The binder covered a mixed surface on a bacterial PadR N-terminal domain-containing transcription regulator: a helical face carrying aromatic, small and charged side chains, and the neighbouring strands, where more aromatic rings lay among arginines.

Target sequence: MKNHRELLKGSTDHLLLSLIEQEPTYGYQLIKEIGKRSGGYFQFKESTLYPALHRLENEGFIEGKWERLPNGQERRYYYLTESGRRVLNEKRNEWLGFSAAVNLVIEPVKVSEGVKF

The starting design was a 69-residue minibinder that met this surface mainly through its second and third helices: GEEVLAVLRKMRAVVELAPELPIEEAERQFKELFEEFDEHEDMDDEEASRAFSRNFYAFRDIIRRRRAQ

A model of the two together, with the target as the first chain:
């Protein structure tokens, strides 16, 4: 429980910026996509999501805009800024380096991929 | 369900009081409702999600305005 929350905090910005980079999107869609694409490993709730999005807006990494739906209700869409794109690239590079280093230590030694029969 | 709607109504009530409450008190009351919402929310309820979002940003805008004064 405590470890899960701390792991989520370390990944939250990266996950959100990645999805917003792929297309402008809104809060409910972000919750659904993160859950679906992670196979249920990440299960964001509104109480976690919106404070994180608010922080990213404050830091200038995303921009939120209200858009009117056909039924007259409003939905807040998020767009990646140039600053957000730079931060996302940094986070992506950091993750790639970190994960590669971890895998070198914890994976059994392998001879080659998909060979050995 | 009914519990999620009750939490959303409490959030709206805090938003309505936010212009008059001490800022730290308003923030404390609003954030306490986050845990209550989590206890009752339904992942497939887009209407509740949208209502949460509206309350969140309404509260944020009020606090931003007060802090700018």
């Amino acid at each position: 429980m405590k470890n899960h929350r701390e792991l989520l905090k370390g990944s939250t910005d990266h996950l959100l910026l990645s999805l917003i980079e792929q297309e402008p999107t809104y809060g409910y869609q972000l919750i659904k996509e993160i859950g679906k694409r992670s196979g249920g490993y990440f299960q964001f709730k509104e109480s976690t999501l919106y404070p994180a999005l608010h922080r990213l807006e404050n830091e200038g990494f995303i921009e939120g805009k209200w858009e009117r739906l056909p039924n007259g209700q409003e939905r807040r869409y998020y767009y990646l800024t140039e600053s957000g794109r730079r931060v996302l690239n940094e986070k992506r590079n950091e993750w790639l380096g970190f994960s590669a280093a971890v895998n070198l230590v914890i994976e059994p030694v392998k001879v080659s991929e998909g060979v050995k029969f | 369900g009914e519990e999620v709607l009750a939490v959303l109504r409490k959030m709206r009530a805090v938003v309505e009081l936010a212009p008059e409450l001490p800022i730290e008190e308003a923030e404390r009351q609003f954030k306490e409702l986050f845990e209550e919402f989590d206890e009752h929310e339904d992942m497939d309820d887009e209407e509740a999600s949208r209502a949460f979002s509206r309350n969140f940003y309404a509260f944020r805008d009020i606090i931003r305005r007060r802090r700018a004064q």

All structures and effects described here were computed rather than measured, and real binding may differ. Each step made one swap in the working design, the best so far, and a swap was carried forward only where stated.

Compared with the starting design, the binder carrying Y57→D in helix 3 showed a large loss of predicted affinity. The tyrosine had rested against target Y50, W66, R76 and Y78 and hydrogen-bonded to Y78. With aspartate, the binder could not be placed reliably. A short, charged side chain probably suited this largely aromatic patch poorly.

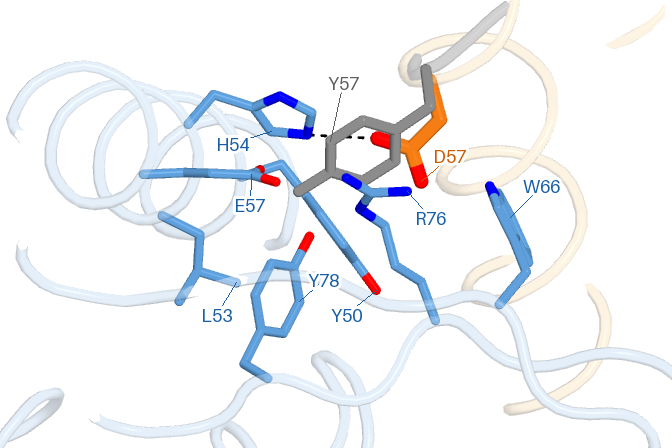
Y57→D, with the old side chain in gray, the new one in orange, and target residues including Y50, W66, R76 and Y78 in blue. These views use one predicted model apiece and draw its polar contacts as dashes; the discussion ignores those that don't recur across predictions.

The predicted consequence of E46→F, in binder helix 3, was weakened binding. The glutamate had lain against target Y28 and formed a salt bridge with target R75. Phenylalanine touched both, but its packing apparently could not replace the charge pair.

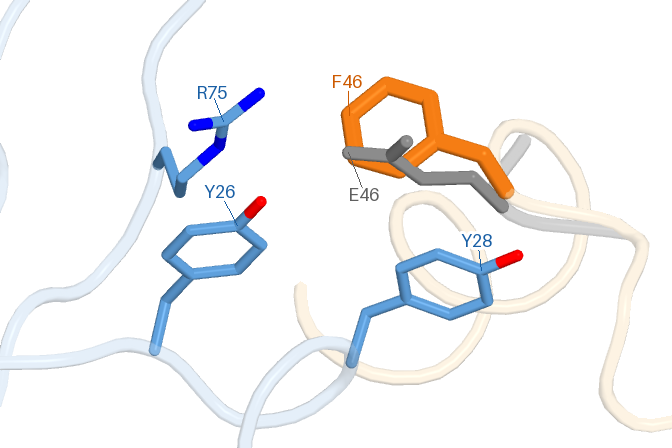
Binder E46→F beside target Y26, Y28 and R75.

I'd call S49→R, in helix 3, a heavy loser for predicted binding. The serine had sat against target Y28 and E46, hydrogen-bonding to the latter. Arginine might have paired with that glutamate, yet no trustworthy complex emerged, which suggested there was too little room for it.

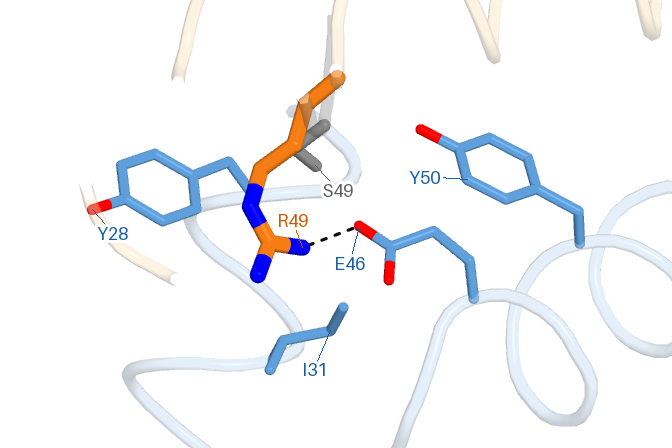
S49→R among target Y28, I31, E46 and Y50.

As a variant of the working design, F37→K in helix 2 was a weaker binder in the model. The ring had leaned on target E46, whereas lysine found no lasting partner despite its complementary charge. Binder M43 met target E46 instead, and binder D44 lost its salt bridge to target K32. Packing seemed to matter more than charge at this position.

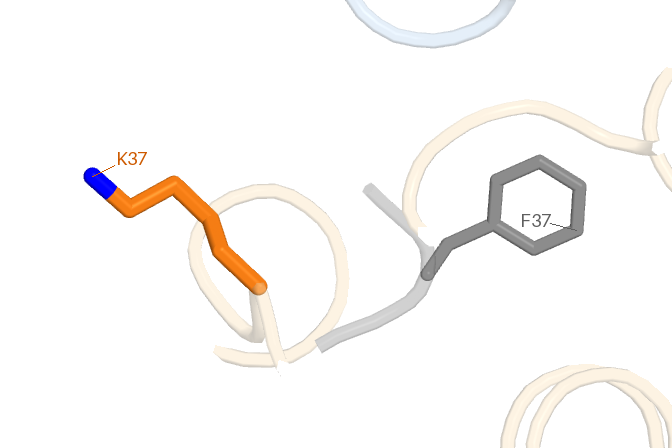
F37→K, with the old binder overlaid on the new pose and no target residue near enough to draw.

With F34→I in helix 2, the binder was predicted to perform like the working design. Phenylalanine had covered target S47 and P51, while isoleucine reached only S47. Alongside small shifts elsewhere, a smaller hydrophobic side chain appeared sufficient.

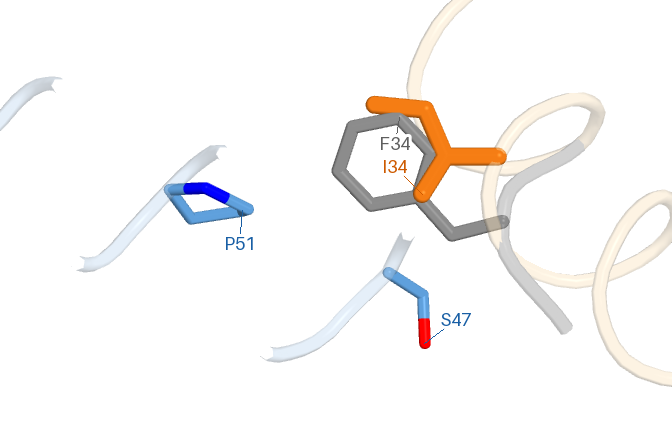
F34→I next to target S47 and P51.

Relative to the working design, the binder carrying E46→L lost predicted affinity. Leucine kept the contact with target Y28 but gave up the salt bridge to target R75. Both hydrophobic replacements had fallen short, pointing to the carboxylate as the useful feature.

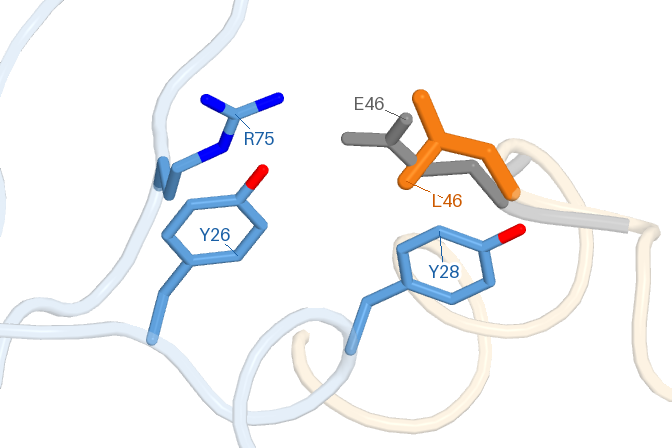
Binder E46→L beside target Y26, Y28 and R75.

The computed result of R60→G, in helix 3, was preserved binding. Arginine had touched target H54 and paired with target E57, while sitting near the like charge of target R76. Glycine made no stable contact, though binder Y57 now reached H54. Relief from repulsion may have offset the lost interactions.

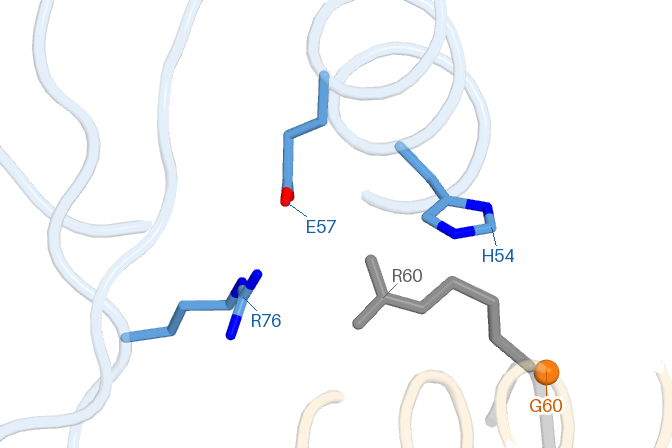
R60→G near target H54, E57 and R76.

I'd call E47→N, in helix 3, neutral for predicted binding. Both side chains only grazed target Q73, so the charge here probably contributed little. Binder R50 gained packing against target Q73 and E74 without evident benefit.

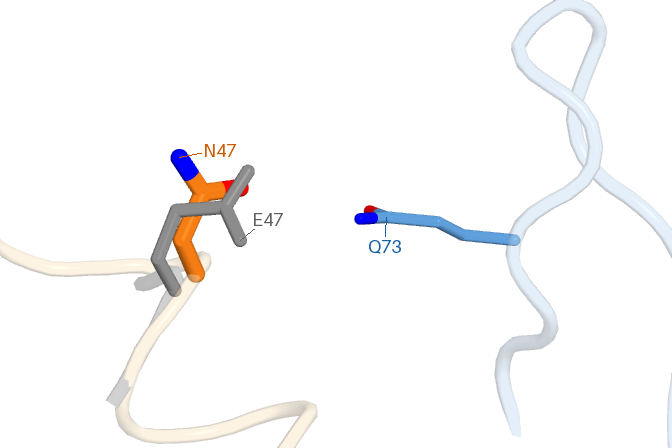
E47→N next to target Q73.

The M43→E variant, altered at the end of helix 2, was modelled as an about equally effective binder. Methionine had brushed target Y28, I31, K32 and F44, and glutamate made similarly faint contact with Y28 and K32. The position seemed too peripheral for the new charge to matter.

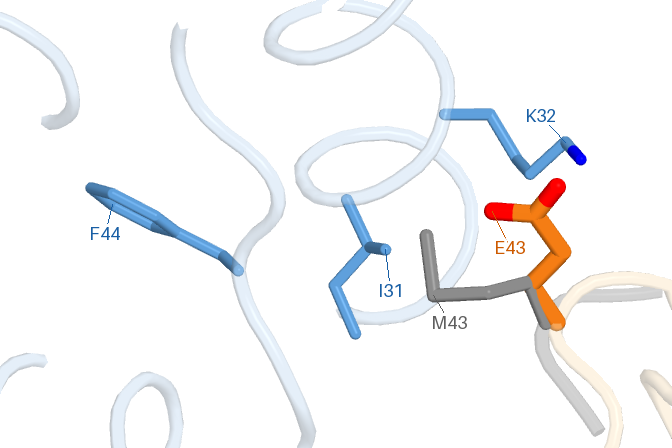
M43→E near target I31, K32 and F44.

With F37→Y, the binder matched the working design in the prediction. Tyrosine lay against target E46 just as phenylalanine had. Set beside the lysine result, this suggested that the ring was useful and an added hydroxyl harmless.

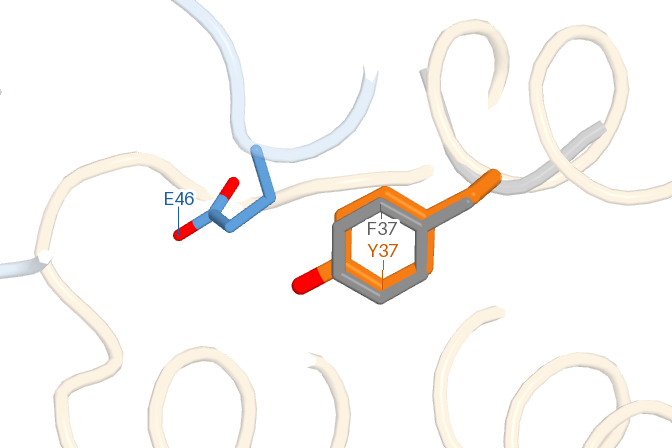
F37→Y against target E46.

Compared with the working design, the binder carrying R64→E in helix 3 gained predicted affinity, and the swap was kept. A hydrogen bond to target N58 gave way to one with target H54. The neighbourhood also rearranged: binder R54 paired with target E74, and binder Y57 left target Y50 and engaged target E57. Binder R60 lost both its bridge to that glutamate and its closeness to target R76. The gain could have come from the new bond or from these wider shifts.

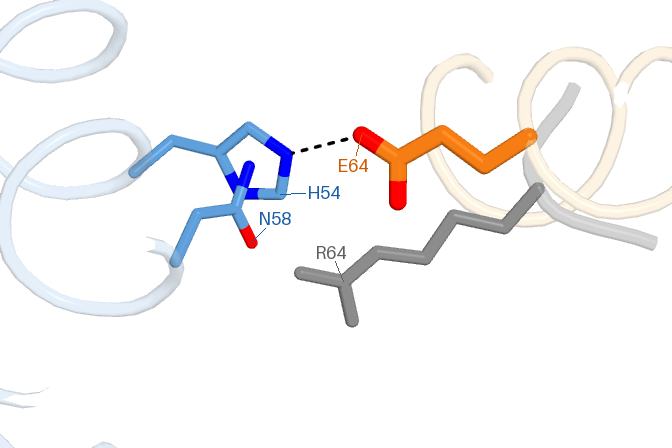
R64→E beside target H54 and N58.

The expected consequence of F34→Y was preserved binding. Tyrosine covered target S47 and P51 as phenylalanine had, so the hydroxyl appeared to be tolerated. The bridge from binder R54 to target E74 disappeared at no clear cost.

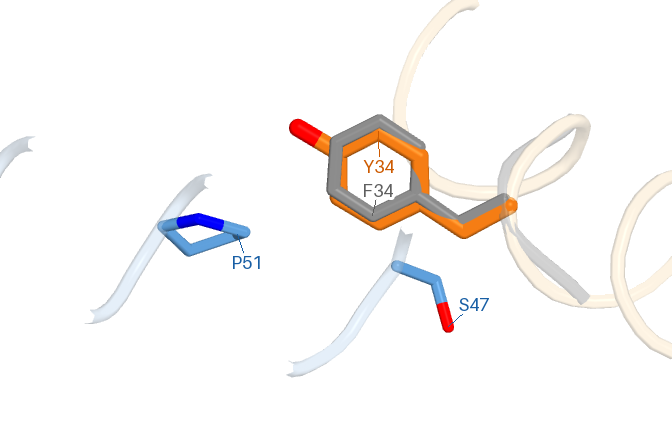
F34→Y next to target S47 and P51.

I'd call D44→V, in the loop between helices 2 and 3, a winner for predicted binding, and it joined the working design. Aspartate had formed a salt bridge with target K32, while valine merely skimmed target Y28 and E46. However, the binder's own E46 gained packing and a hydrogen bond with target Y26. The benefit was plausibly indirect, with the altered loop seating the start of helix 3 better.

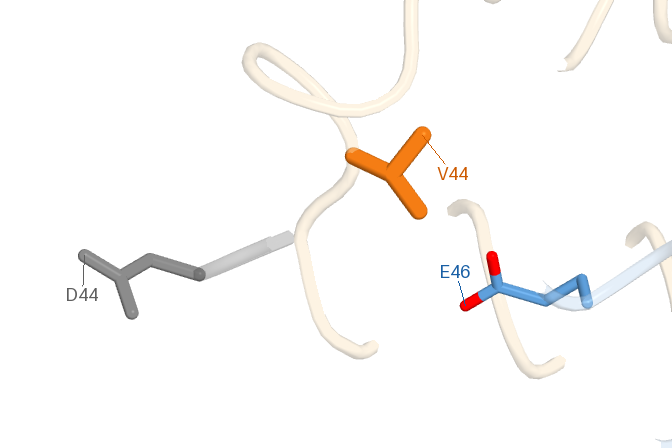
D44→V near target E46, with the old binder overlaid on the new pose.

As a variant of the working design, F34→W was predicted to be a weaker binder. Tryptophan still met target S47 and P51, but binder E46 lost its hold on target Y26, and binder R50 stopped packing against target Q73. Since isoleucine and tyrosine had been tolerated, the bulkier ring may have nudged the binder out of position.

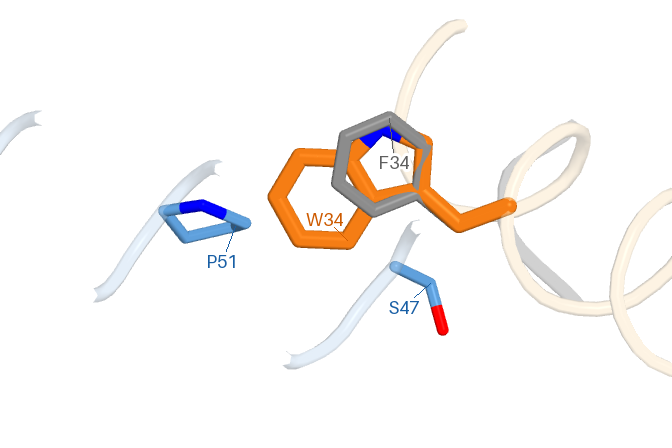
F34→W next to target S47 and P51.

With R50→V in helix 3, the modelled binder performed like the working design. Arginine had stretched across target L69, Q73 and E74 and hydrogen-bonded to Q73, but it also brought a positive charge close to target R75. Valine touched only Q73. The lost contacts and the relieved repulsion may have roughly cancelled.

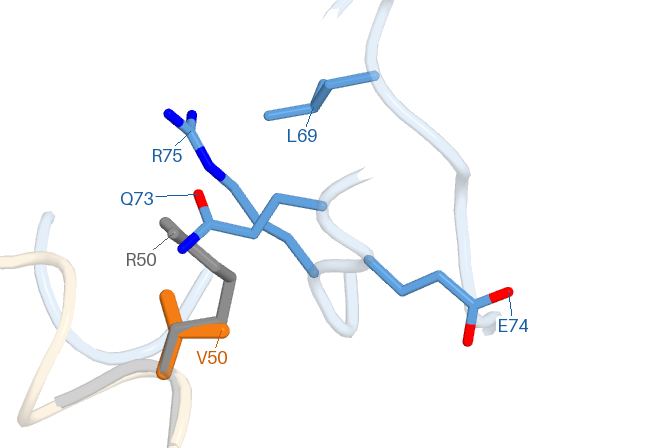
R50→V among target L69, Q73, E74 and R75.

Against the working design, the binder carrying R50→D showed a gain in predicted affinity, and this swap was carried forward. Aspartate gave up arginine's contacts to rest against target R75 and form a salt bridge with it. Binder E46 also packed against R75, binder S49 added a backbone hydrogen bond to target Y50, and binder R54 traded its bridge with target E74 for a bond to that residue's backbone. Because valine had been neutral, the gain probably came from adding a complementary charge.

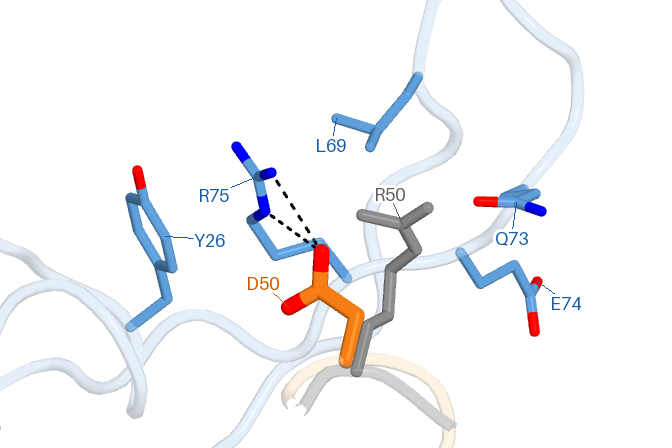
R50→D among target Y26, L69, Q73, E74 and R75.

The computed effect of E64→D was to leave binding about the same. The shorter acid lost the hydrogen bond to target H54 and scarcely reached it, which cast doubt on that bond's importance.

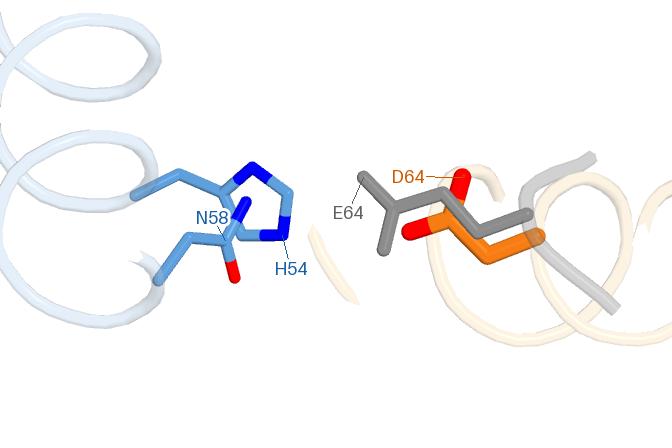
E64→D beside target H54 and N58.

I'd call E64→S neutral for predicted binding. Serine had neither the negative charge nor the bond to target H54, and held no other persistent contact. With glutamate, aspartate and serine all comparable, the earlier gain here most likely came from removing arginine.

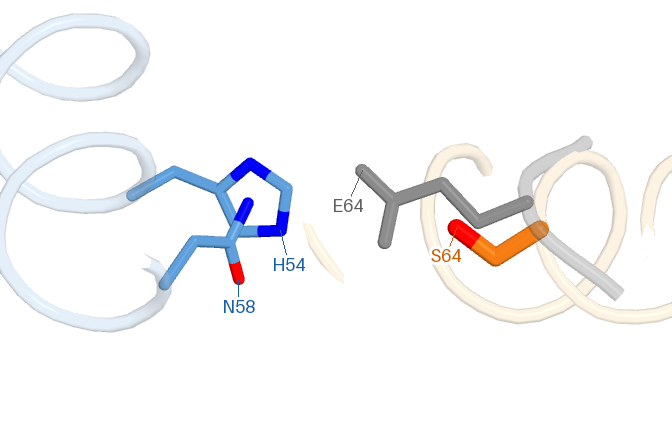
E64→S beside target H54 and N58.

The Y57→L variant was predicted to bind about as well as the working design. Tyrosine had contacted target H54, E57, W66, R76 and Y78, with hydrogen bonds to E57 and Y78. Leucine kept only the packing against H54, W66 and R76. Given how badly aspartate had fared, albeit in the starting design, the site appeared to need hydrophobic bulk more than a ring or hydroxyl.

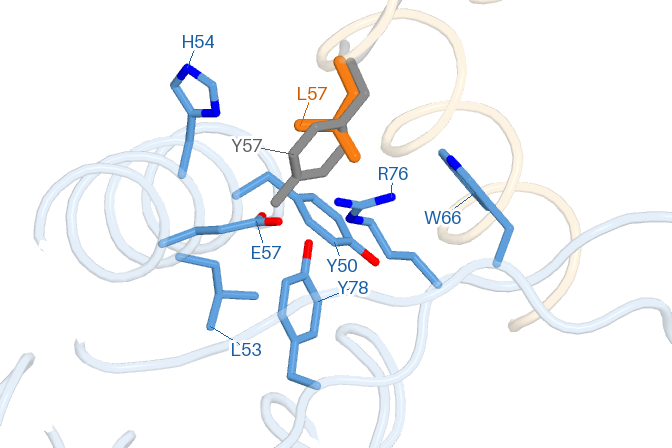
Y57→L among target residues including H54, E57, W66, R76 and Y78.

The best design combined R64→E, D44→V and R50→D. It was predicted to bind far better than the start, with a confidently modelled interface.

Final sequence: GEEVLAVLRKMRAVVELAPELPIEEAERQFKELFEEFDEHEDMVDEEASDAFSRNFYAFRDIIERRRAQ

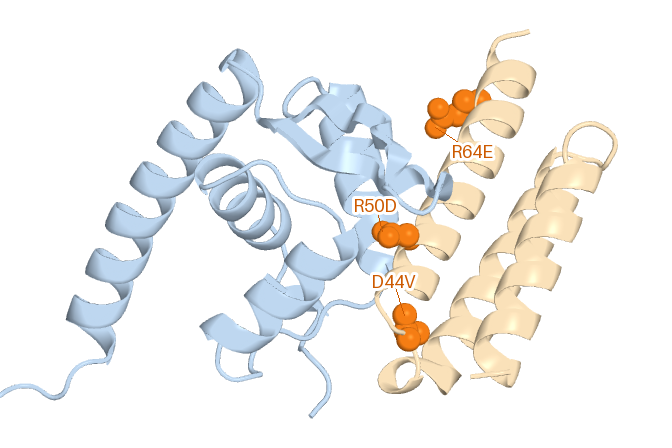
The whole final complex, with the target in pale blue, the binder in pale orange, and the side chains changed by D44→V, R50→D and R64→E as orange spheres.

The predictions favored a binder with acidic side chains at positions 46 and 50, facing target R75, and a sizeable hydrophobic one, tyrosine or leucine, at 57 against target H54, W66 and R76. On binder helix 2, they favored an aromatic ring at 37 over target E46, and phenylalanine, tyrosine or isoleucine at 34 beside target S47. A small, hydrogen-bonding serine suited binder position 49, and valine did better than aspartate in the loop at 44. Binder F52, S53 and F56 gathered around target Y50, and binder D38 hydrogen-bonded to target S47, but no step tested them. Binder positions 43, 47 and 60 tolerated the swaps tried, and 64 accepted either acid or serine.

The choices the predictions disfavored in the binder were aspartate at 57 and arginine at 49 above all, followed by hydrophobic replacements at 46, lysine at 37, tryptophan at 34 and arginine at 64.